# Mutating a minibinder against a bacterial oxidoreductase

The target is an oxidoreductase from a Gammaproteobacteria bacterium.

Target sequence: MPTLVRDGKITEDSWEYQVDELSSPQTGSILNLEAFTQEVNRELYGVLVDGSVEIEDVIDQVKCAALIAISFTAFADGRGLSLAYLLRSRYDYRGELRAVGEVLPDWTPYMLRSGFDSFELADSRAAETAIACMQWMSDHYQGSVVQPSPRFRRPSEEK

Starting binder sequence: GEESKEFLSEKLMAAIIRQLDNWKPRDKETILEFLSGIFSDEEVEKVLKEYDPDLLEEFKKLREEFRKELEQ

Predicted structure:
Amino acid sequence: MPTLVRDGKITEDSWEYQVDELSSPQTGSILNLEAFTQEVNRELYGVLVDGSVEIEDVIDQVKCAALIAISFTAFADGRGLSLAYLLRSRYDYRGELRAVGEVLPDWTPYMLRSGFDSFELADSRAAETAIACMQWMSDHYQGSVVQPSPRFRRPSEEK
Amino acid sequence: GEESKEFLSEKLMAAIIRQLDNWKPRDKETILEFLSGIFSDEEVEKVLKEYDPDLLEEFKKLREEFRKELEQ
């Protein structure tokens, strides 16, 4: 069973992935894209998208979702990272962004910087490693240590 | 340790850069802004010097343009 990390801690998952498309989805279900687009009250649901989708192809469909889970199918697939970044910076998406699939603990600090709120790790050991990585990066790596000048055009930093 | 984390960040960035042909950003500036938002300038330059020197030169130009804006 994957272990959910959010806000720097292991967290119980209040969302459930829909496995039976013959049933009407409940509030708090994460649907695949096809099922999600069939729903009337989409804001009640999450949506699972592959990290390789083009943002322009899906944004009108998914922007109302309560949660977007982005699936990483390959190591360090930059498309999933850029999808999260664009959702936050270009489209001002304010729902939960979740990283799922090929999520290694060492990647989670960089996924956090890309805009992800939560991470599904393979087990509790991987989750604890991810938390440690994110804490270490927060303590030692922020730009104020290296250069006092602001980084150009980053979405979360204005100095 | 700390060296291990720096090594892994370089591997992550190199993997992203090798996939740039499959990545459909609108322009190189968006790619560079994204990388700069995730990694330090020093990490970006180190990896680009090895894997994509032409993109390194674009990164340096954008950083110089940004630096000039701060001097205003």

All structures and outcomes here are computed predictions, not measurements, and real binding may differ.

Trial 1. The mutation I38L changes a binder residue in helix 2 that rests against target Y110 and makes a backbone hydrogen bond to target R113. The variant's predicted binding underperforms the current lead, the starting design. Leucine's contacts cannot be placed reliably. The two side chains are the same size, so branching may matter here.

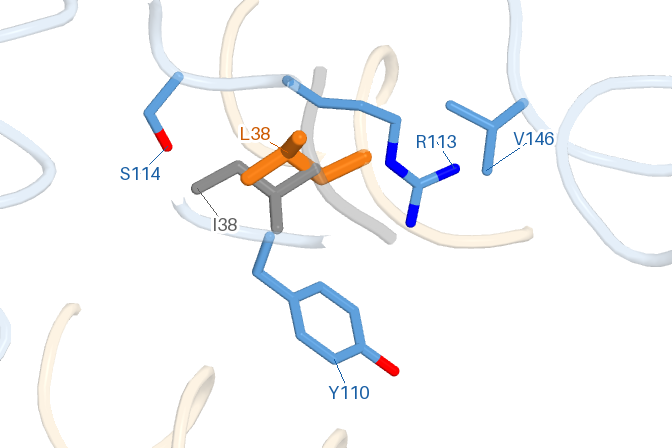
I38L, with the old side chain gray, the new one orange, and target Y110, R113, S114 and V146 blue. These views use one predicted model apiece and draw its polar contacts as dashes; the discussion ignores those that don't recur across predictions.

Trial 2. In L12Y+E43D, binder L12 in helix 1 starts against target W107 and Y110, while binder E43 in helix 3 has no steady contact. The variant is modelled as equivalent to the current lead and is not kept. Tyrosine retains both aromatic neighbors and hydrogen-bonds to the backbone of target D106. The binder shifts, which may help accommodate the ring.

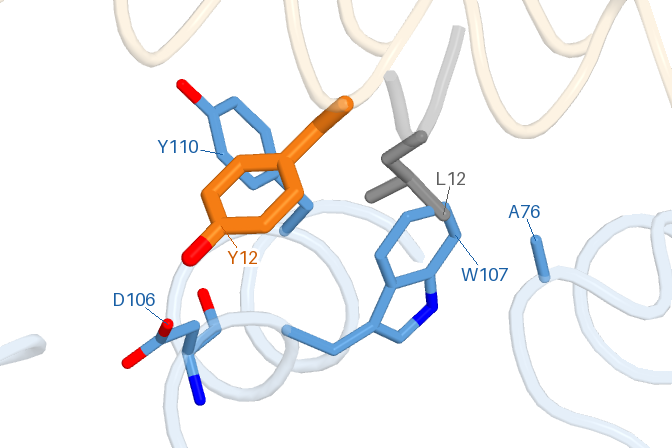
L12Y beside target A76, D106, W107 and Y110.

Trial 3. S36A+S40P replaces a helix 2 serine touching target F152 and a loop serine with no steady partner. The predicted outcome is essentially no change, so the current lead stays. Alanine gives up the F152 contact, while proline meets target Y110 and Y141 in a shifted pose. Gains and losses may cancel.

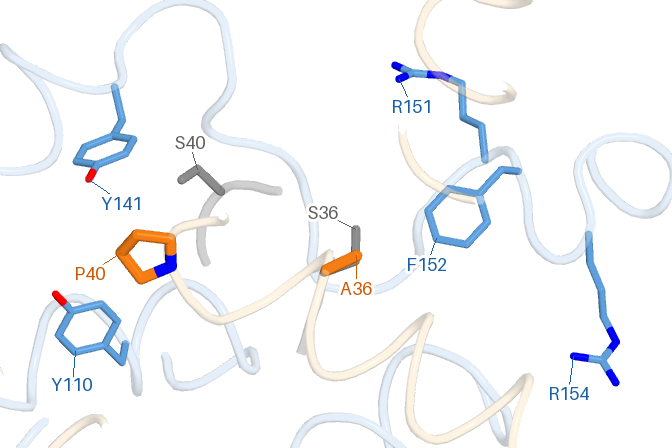
S36A+S40P with target Y110, Y141, R151, F152 and R154.

Trial 4. K24R+F39Y alters two binder loop residues: K24 grazes target E54, and F39 leans on target Y110. If you make this pair, predicted binding goes down. No dependable pose emerges. The added hydroxyl may fit poorly, but either mutation could be responsible.

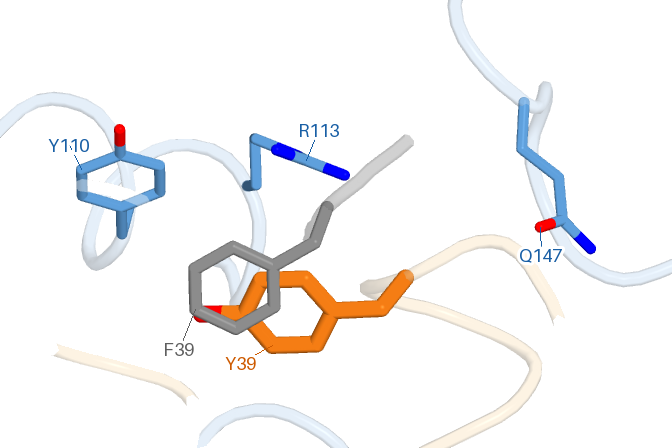
F39Y near target Y110, R113 and Q147.

Trial 5. L12V shortens the binder leucine lying against target W107 and Y110. Applied to the current lead, it is predicted to be roughly binding-neutral and is not kept. Valine's contacts are uncertain, but the position seems to tolerate a somewhat smaller hydrophobic side chain.

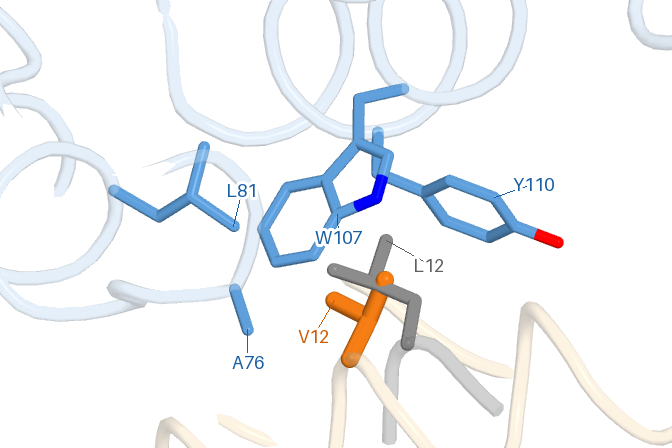
L12V among target A76, L81, W107 and Y110.

Trial 6. E29T+D41E changes binder E29 in helix 2, which has no steady contact, and D41 in helix 3, which brushes target R151. The variant's predicted binding parallels the current lead, which stays. Its placement is uncertain, though both original residues probably contribute little.

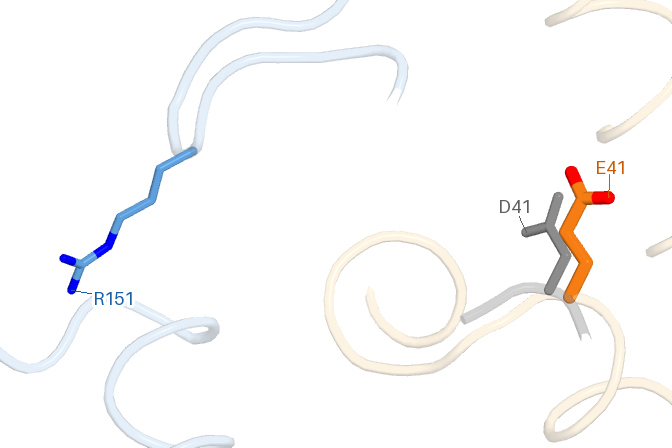
D41E near target R151.

Trial 7. E43I puts a hydrophobic side chain at a helix 3 position with no lasting target contact. In the model, the variant behaves much like the current lead and is set aside. Isoleucine also finds no partner, which may explain the result. The pose shifts and binder E33 gains a salt bridge to target R153, without evident benefit.

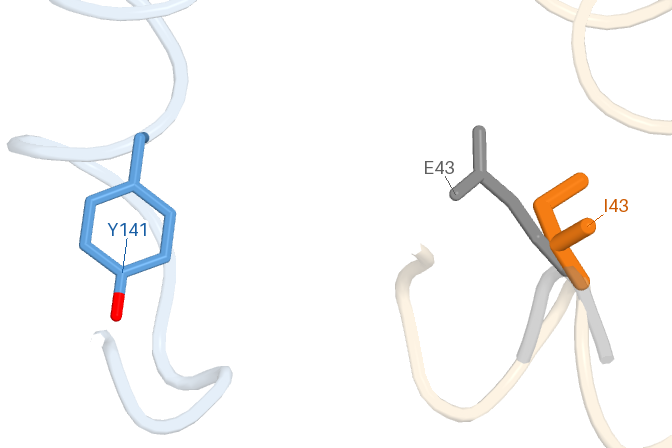
E43I with target Y141.

Trial 8. The binder receives D27H, replacing a helix 2 aspartate that has no steady partner. The predicted outcome is a large improvement, and this variant becomes the current lead. Histidine hydrogen-bonds to the backbone of target S52 and V53 and lies against target E54 and R79. As the binder shifts, its I16 reaches target A76 and its I31 reaches target R79. The ring probably anchors this target loop, and removing a negative charge near E54 may also help.

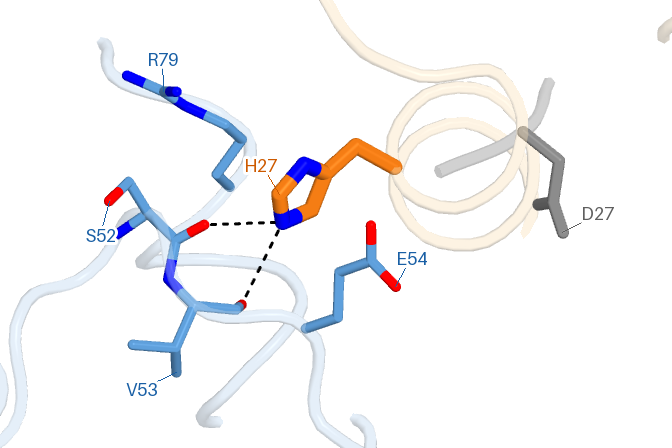
D27H with target S52, V53, E54 and R79, the old binder laid onto the new pose.

Trial 9. L12A+L70T replaces two binder leucines: L12 touches target A76, W107 and Y110, and L70 in helix 4 touches target F152. Make both mutations, and predicted binding falls sharply. The variant cannot be positioned reliably. Alanine may be too small where valine and tyrosine were tolerated, but the loss of L70 could also matter.

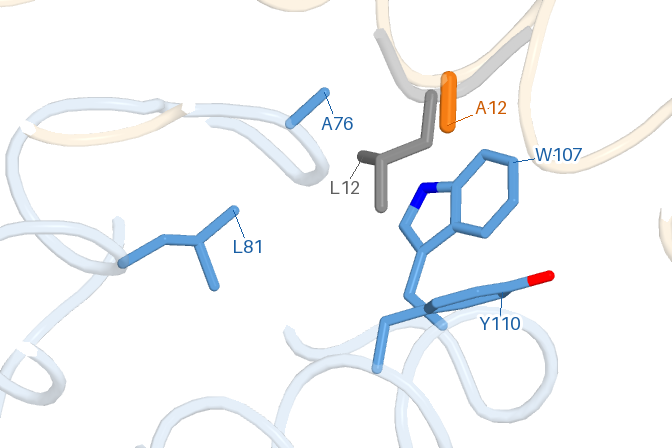
L12A with target A76, L81, W107 and Y110, the variant laid onto the earlier design's pose.

Trial 10. In I16V+D41E, binder I16 in helix 1 starts against target A76 and G78, while binder D41 now lacks a steady contact. Applied to the current lead, the pair strongly disfavors predicted binding. The new contacts are unresolved. Valine may fall short of those small target residues. D41E was tolerated in trial 6, though neither mutation is tested alone.

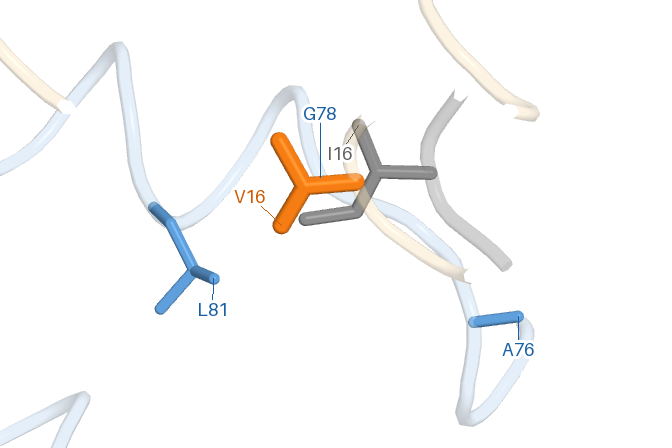
I16V facing target A76, G78 and L81.

Trial 11. L8V+F66W changes binder L8 in helix 1, which touches target W107, and binder F66 in helix 4, which now has no steady partner. The variant's computed binding underperforms the current lead. Valine only skims target D106 and W107, tryptophan finds no lasting contact, and binder I16 loses target A76. Looser packing along helix 1 is a plausible cause.

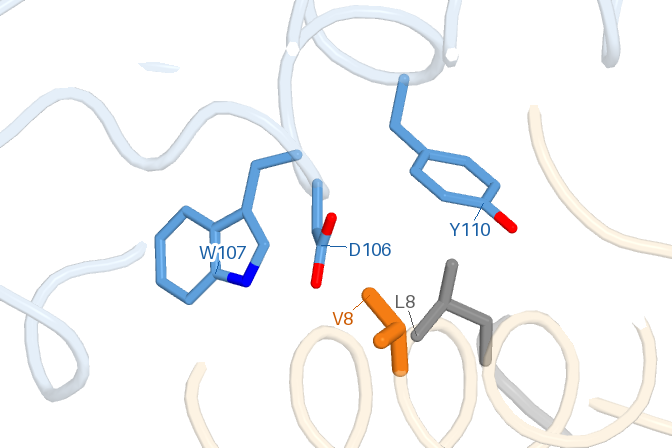
L8V beside target D106, W107 and Y110.

Trial 12. R26K+F34Y alters helix 2, where binder R26 forms a salt bridge with target E56 and binder F34 sits against target L81, S82 and Y85. The variant is modelled as an improved binder and becomes the current lead. Lysine preserves the salt bridge, while tyrosine keeps the ring's contacts and adds a hydrogen bond to target S114. The pose shifts, bringing binder I16 against target L81. The hydroxyl is an appealing explanation, but the two mutations cannot be separated.

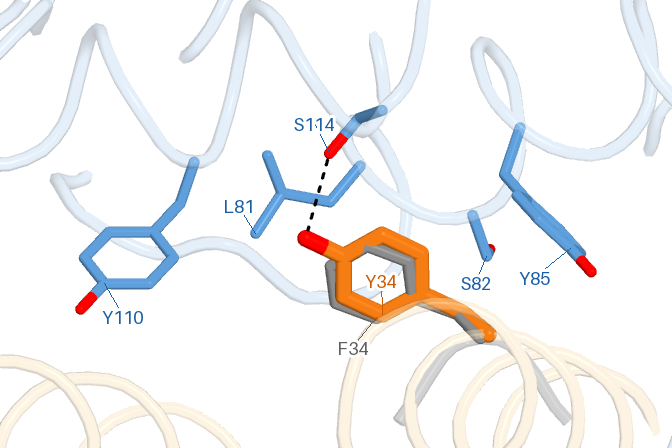
F34Y among target L81, S82, Y85, Y110 and S114.

Trial 13. H27Y+Y34A replaces the binder histidine bonded to target S52 and V53, and the binder tyrosine contacting target L81, S82, Y85 and S114. The predicted outcome is a decline. Binder Y27 keeps the hydrogen bond to S52 but not V53, and binder A34 loses L81 and S114. Either loss might outweigh gains elsewhere, such as a salt bridge from binder K26 to target E54.

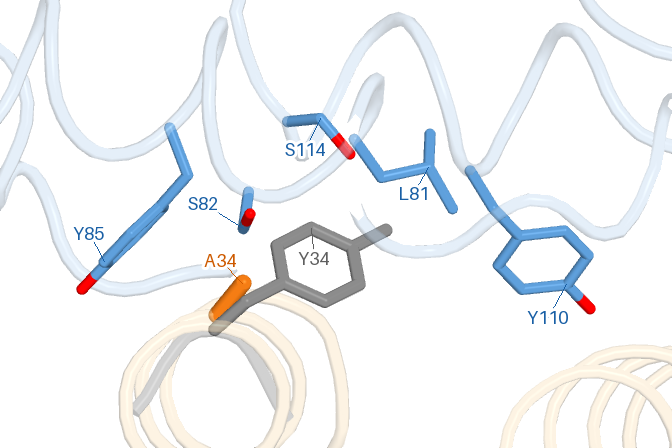
Y34A among target L81, S82, Y85, Y110 and S114.

Trial 14. K5L replaces a helix 1 lysine in light contact with target Y110, W136 and Y141. If you make this mutation, predicted binding stays about the same, and the current lead stands. Leucine settles against target W136, M137 and Y141, with a backbone hydrogen bond to target Y110. These neighbors suit it chemically, so the contacts do not explain the lack of gain.

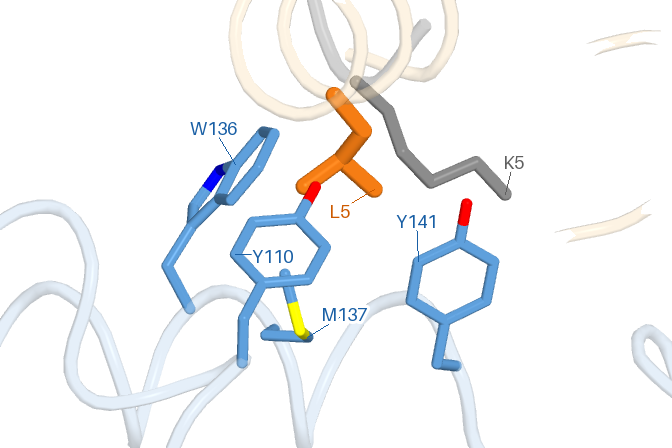
K5L near target Y110, W136, M137 and Y141.

Trial 15. I38L returns, now where binder I38 touches target Y85 and R113 and makes a backbone hydrogen bond to the latter. Applied to the current lead, it is predicted to disfavor binding strongly. Leucine keeps R113 but trades Y85 for target Y110, and binder I16 loses target A76. As in trial 1, isoleucine's branch close to the backbone may seat the helix better.

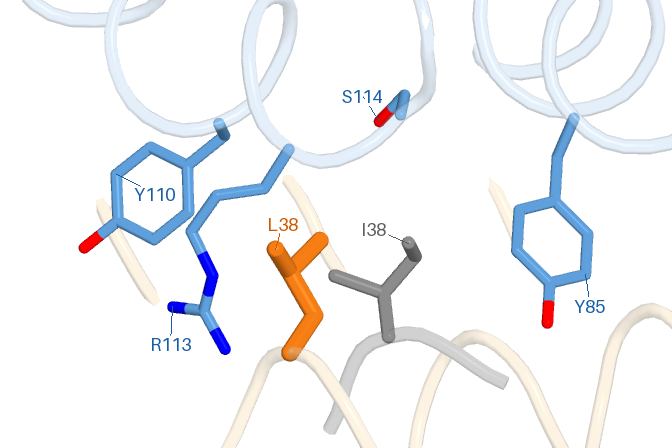
I38L with target Y85, Y110, R113 and S114.

Trial 16. I38N puts a polar amide in place of the same isoleucine, beside target Y85 and R113. The variant's predicted binding falls far below the current lead's. No trustworthy arrangement is found. Asparagine probably supplies neither the shape nor the hydrophobic surface of isoleucine.

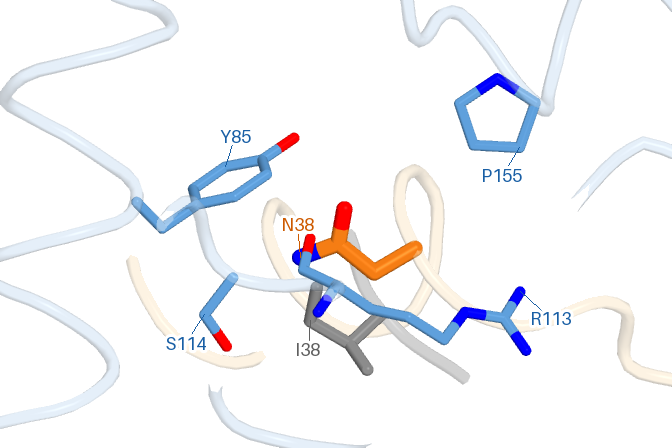
I38N with target Y85, R113, S114 and P155.

Trial 17. K5L+E69K changes the binder lysine that grazes target Y110, W136 and Y141, and a helix 4 glutamate without a steady contact. The variant is predicted to be an improved binder and becomes the current lead. In a shifted pose, leucine meets target W136, M137 and H140 and makes a backbone hydrogen bond to target Y110. Since K5L alone was neutral, E69K appears to contribute, by itself or in combination. The contacts do not explain why, as the new lysine sits near the like charge of target R90.

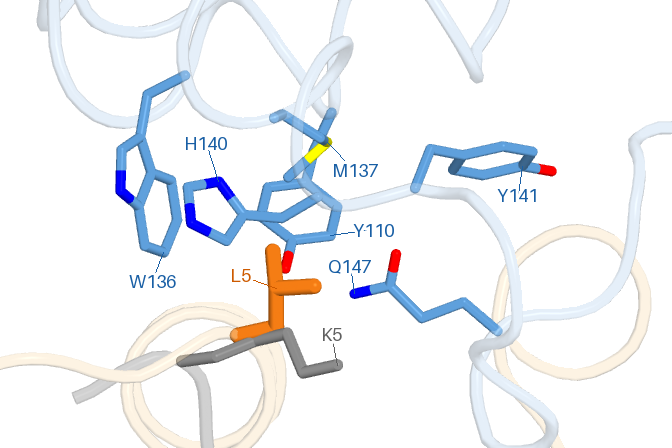
K5L with target Y110, W136, M137, H140, Y141 and Q147.

The best design overall comes from trial 17 and carries K5L+R26K+D27H+F34Y+E69K. Its predicted binding is far better than the starting design's, and its interface is modelled with confidence.

Final binder sequence: GEESLEFLSEKLMAAIIRQLDNWKPKHKETILEYLSGIFSDEEVEKVLKEYDPDLLEEFKKLREEFRKKLEQ

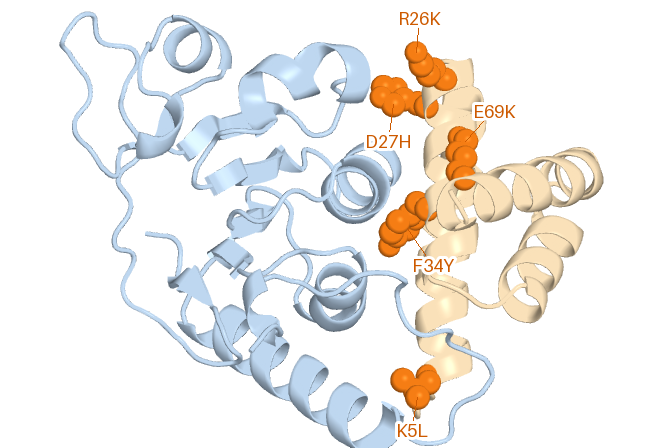
The whole final complex, with the target pale blue, the binder pale orange and the side chains that differ from the start as orange spheres.

Against this target, the predictions favor hydrophobic packing from binder helices 1 and 2, supported by well-placed polar contacts. The clearest gain comes from histidine at binder position 27, which hydrogen-bonds to the backbone of target S52 and V53. Position 34 appears to suit an aromatic ring against target L81, S82 and Y85, with tyrosine also reaching target S114. At position 26, either lysine or arginine pairs with target E56. Position 38 favors isoleucine beside target Y85 and R113.

On helix 1, the favored design keeps leucine at 8 and isoleucine at 16, while position 12, facing target W107 and Y110, accepts leucine, valine or tyrosine in the starting design. Leucine at 5 brings a predicted gain only alongside lysine at 69, and the helix 3 mutations show no benefit.

The predictions argue most clearly against leucine or asparagine at binder position 38. With less certainty, because these mutations came in pairs, they also discourage shortening L8 or I16, cutting L12 or Y34 to alanine, and replacing H27, F39 or L70.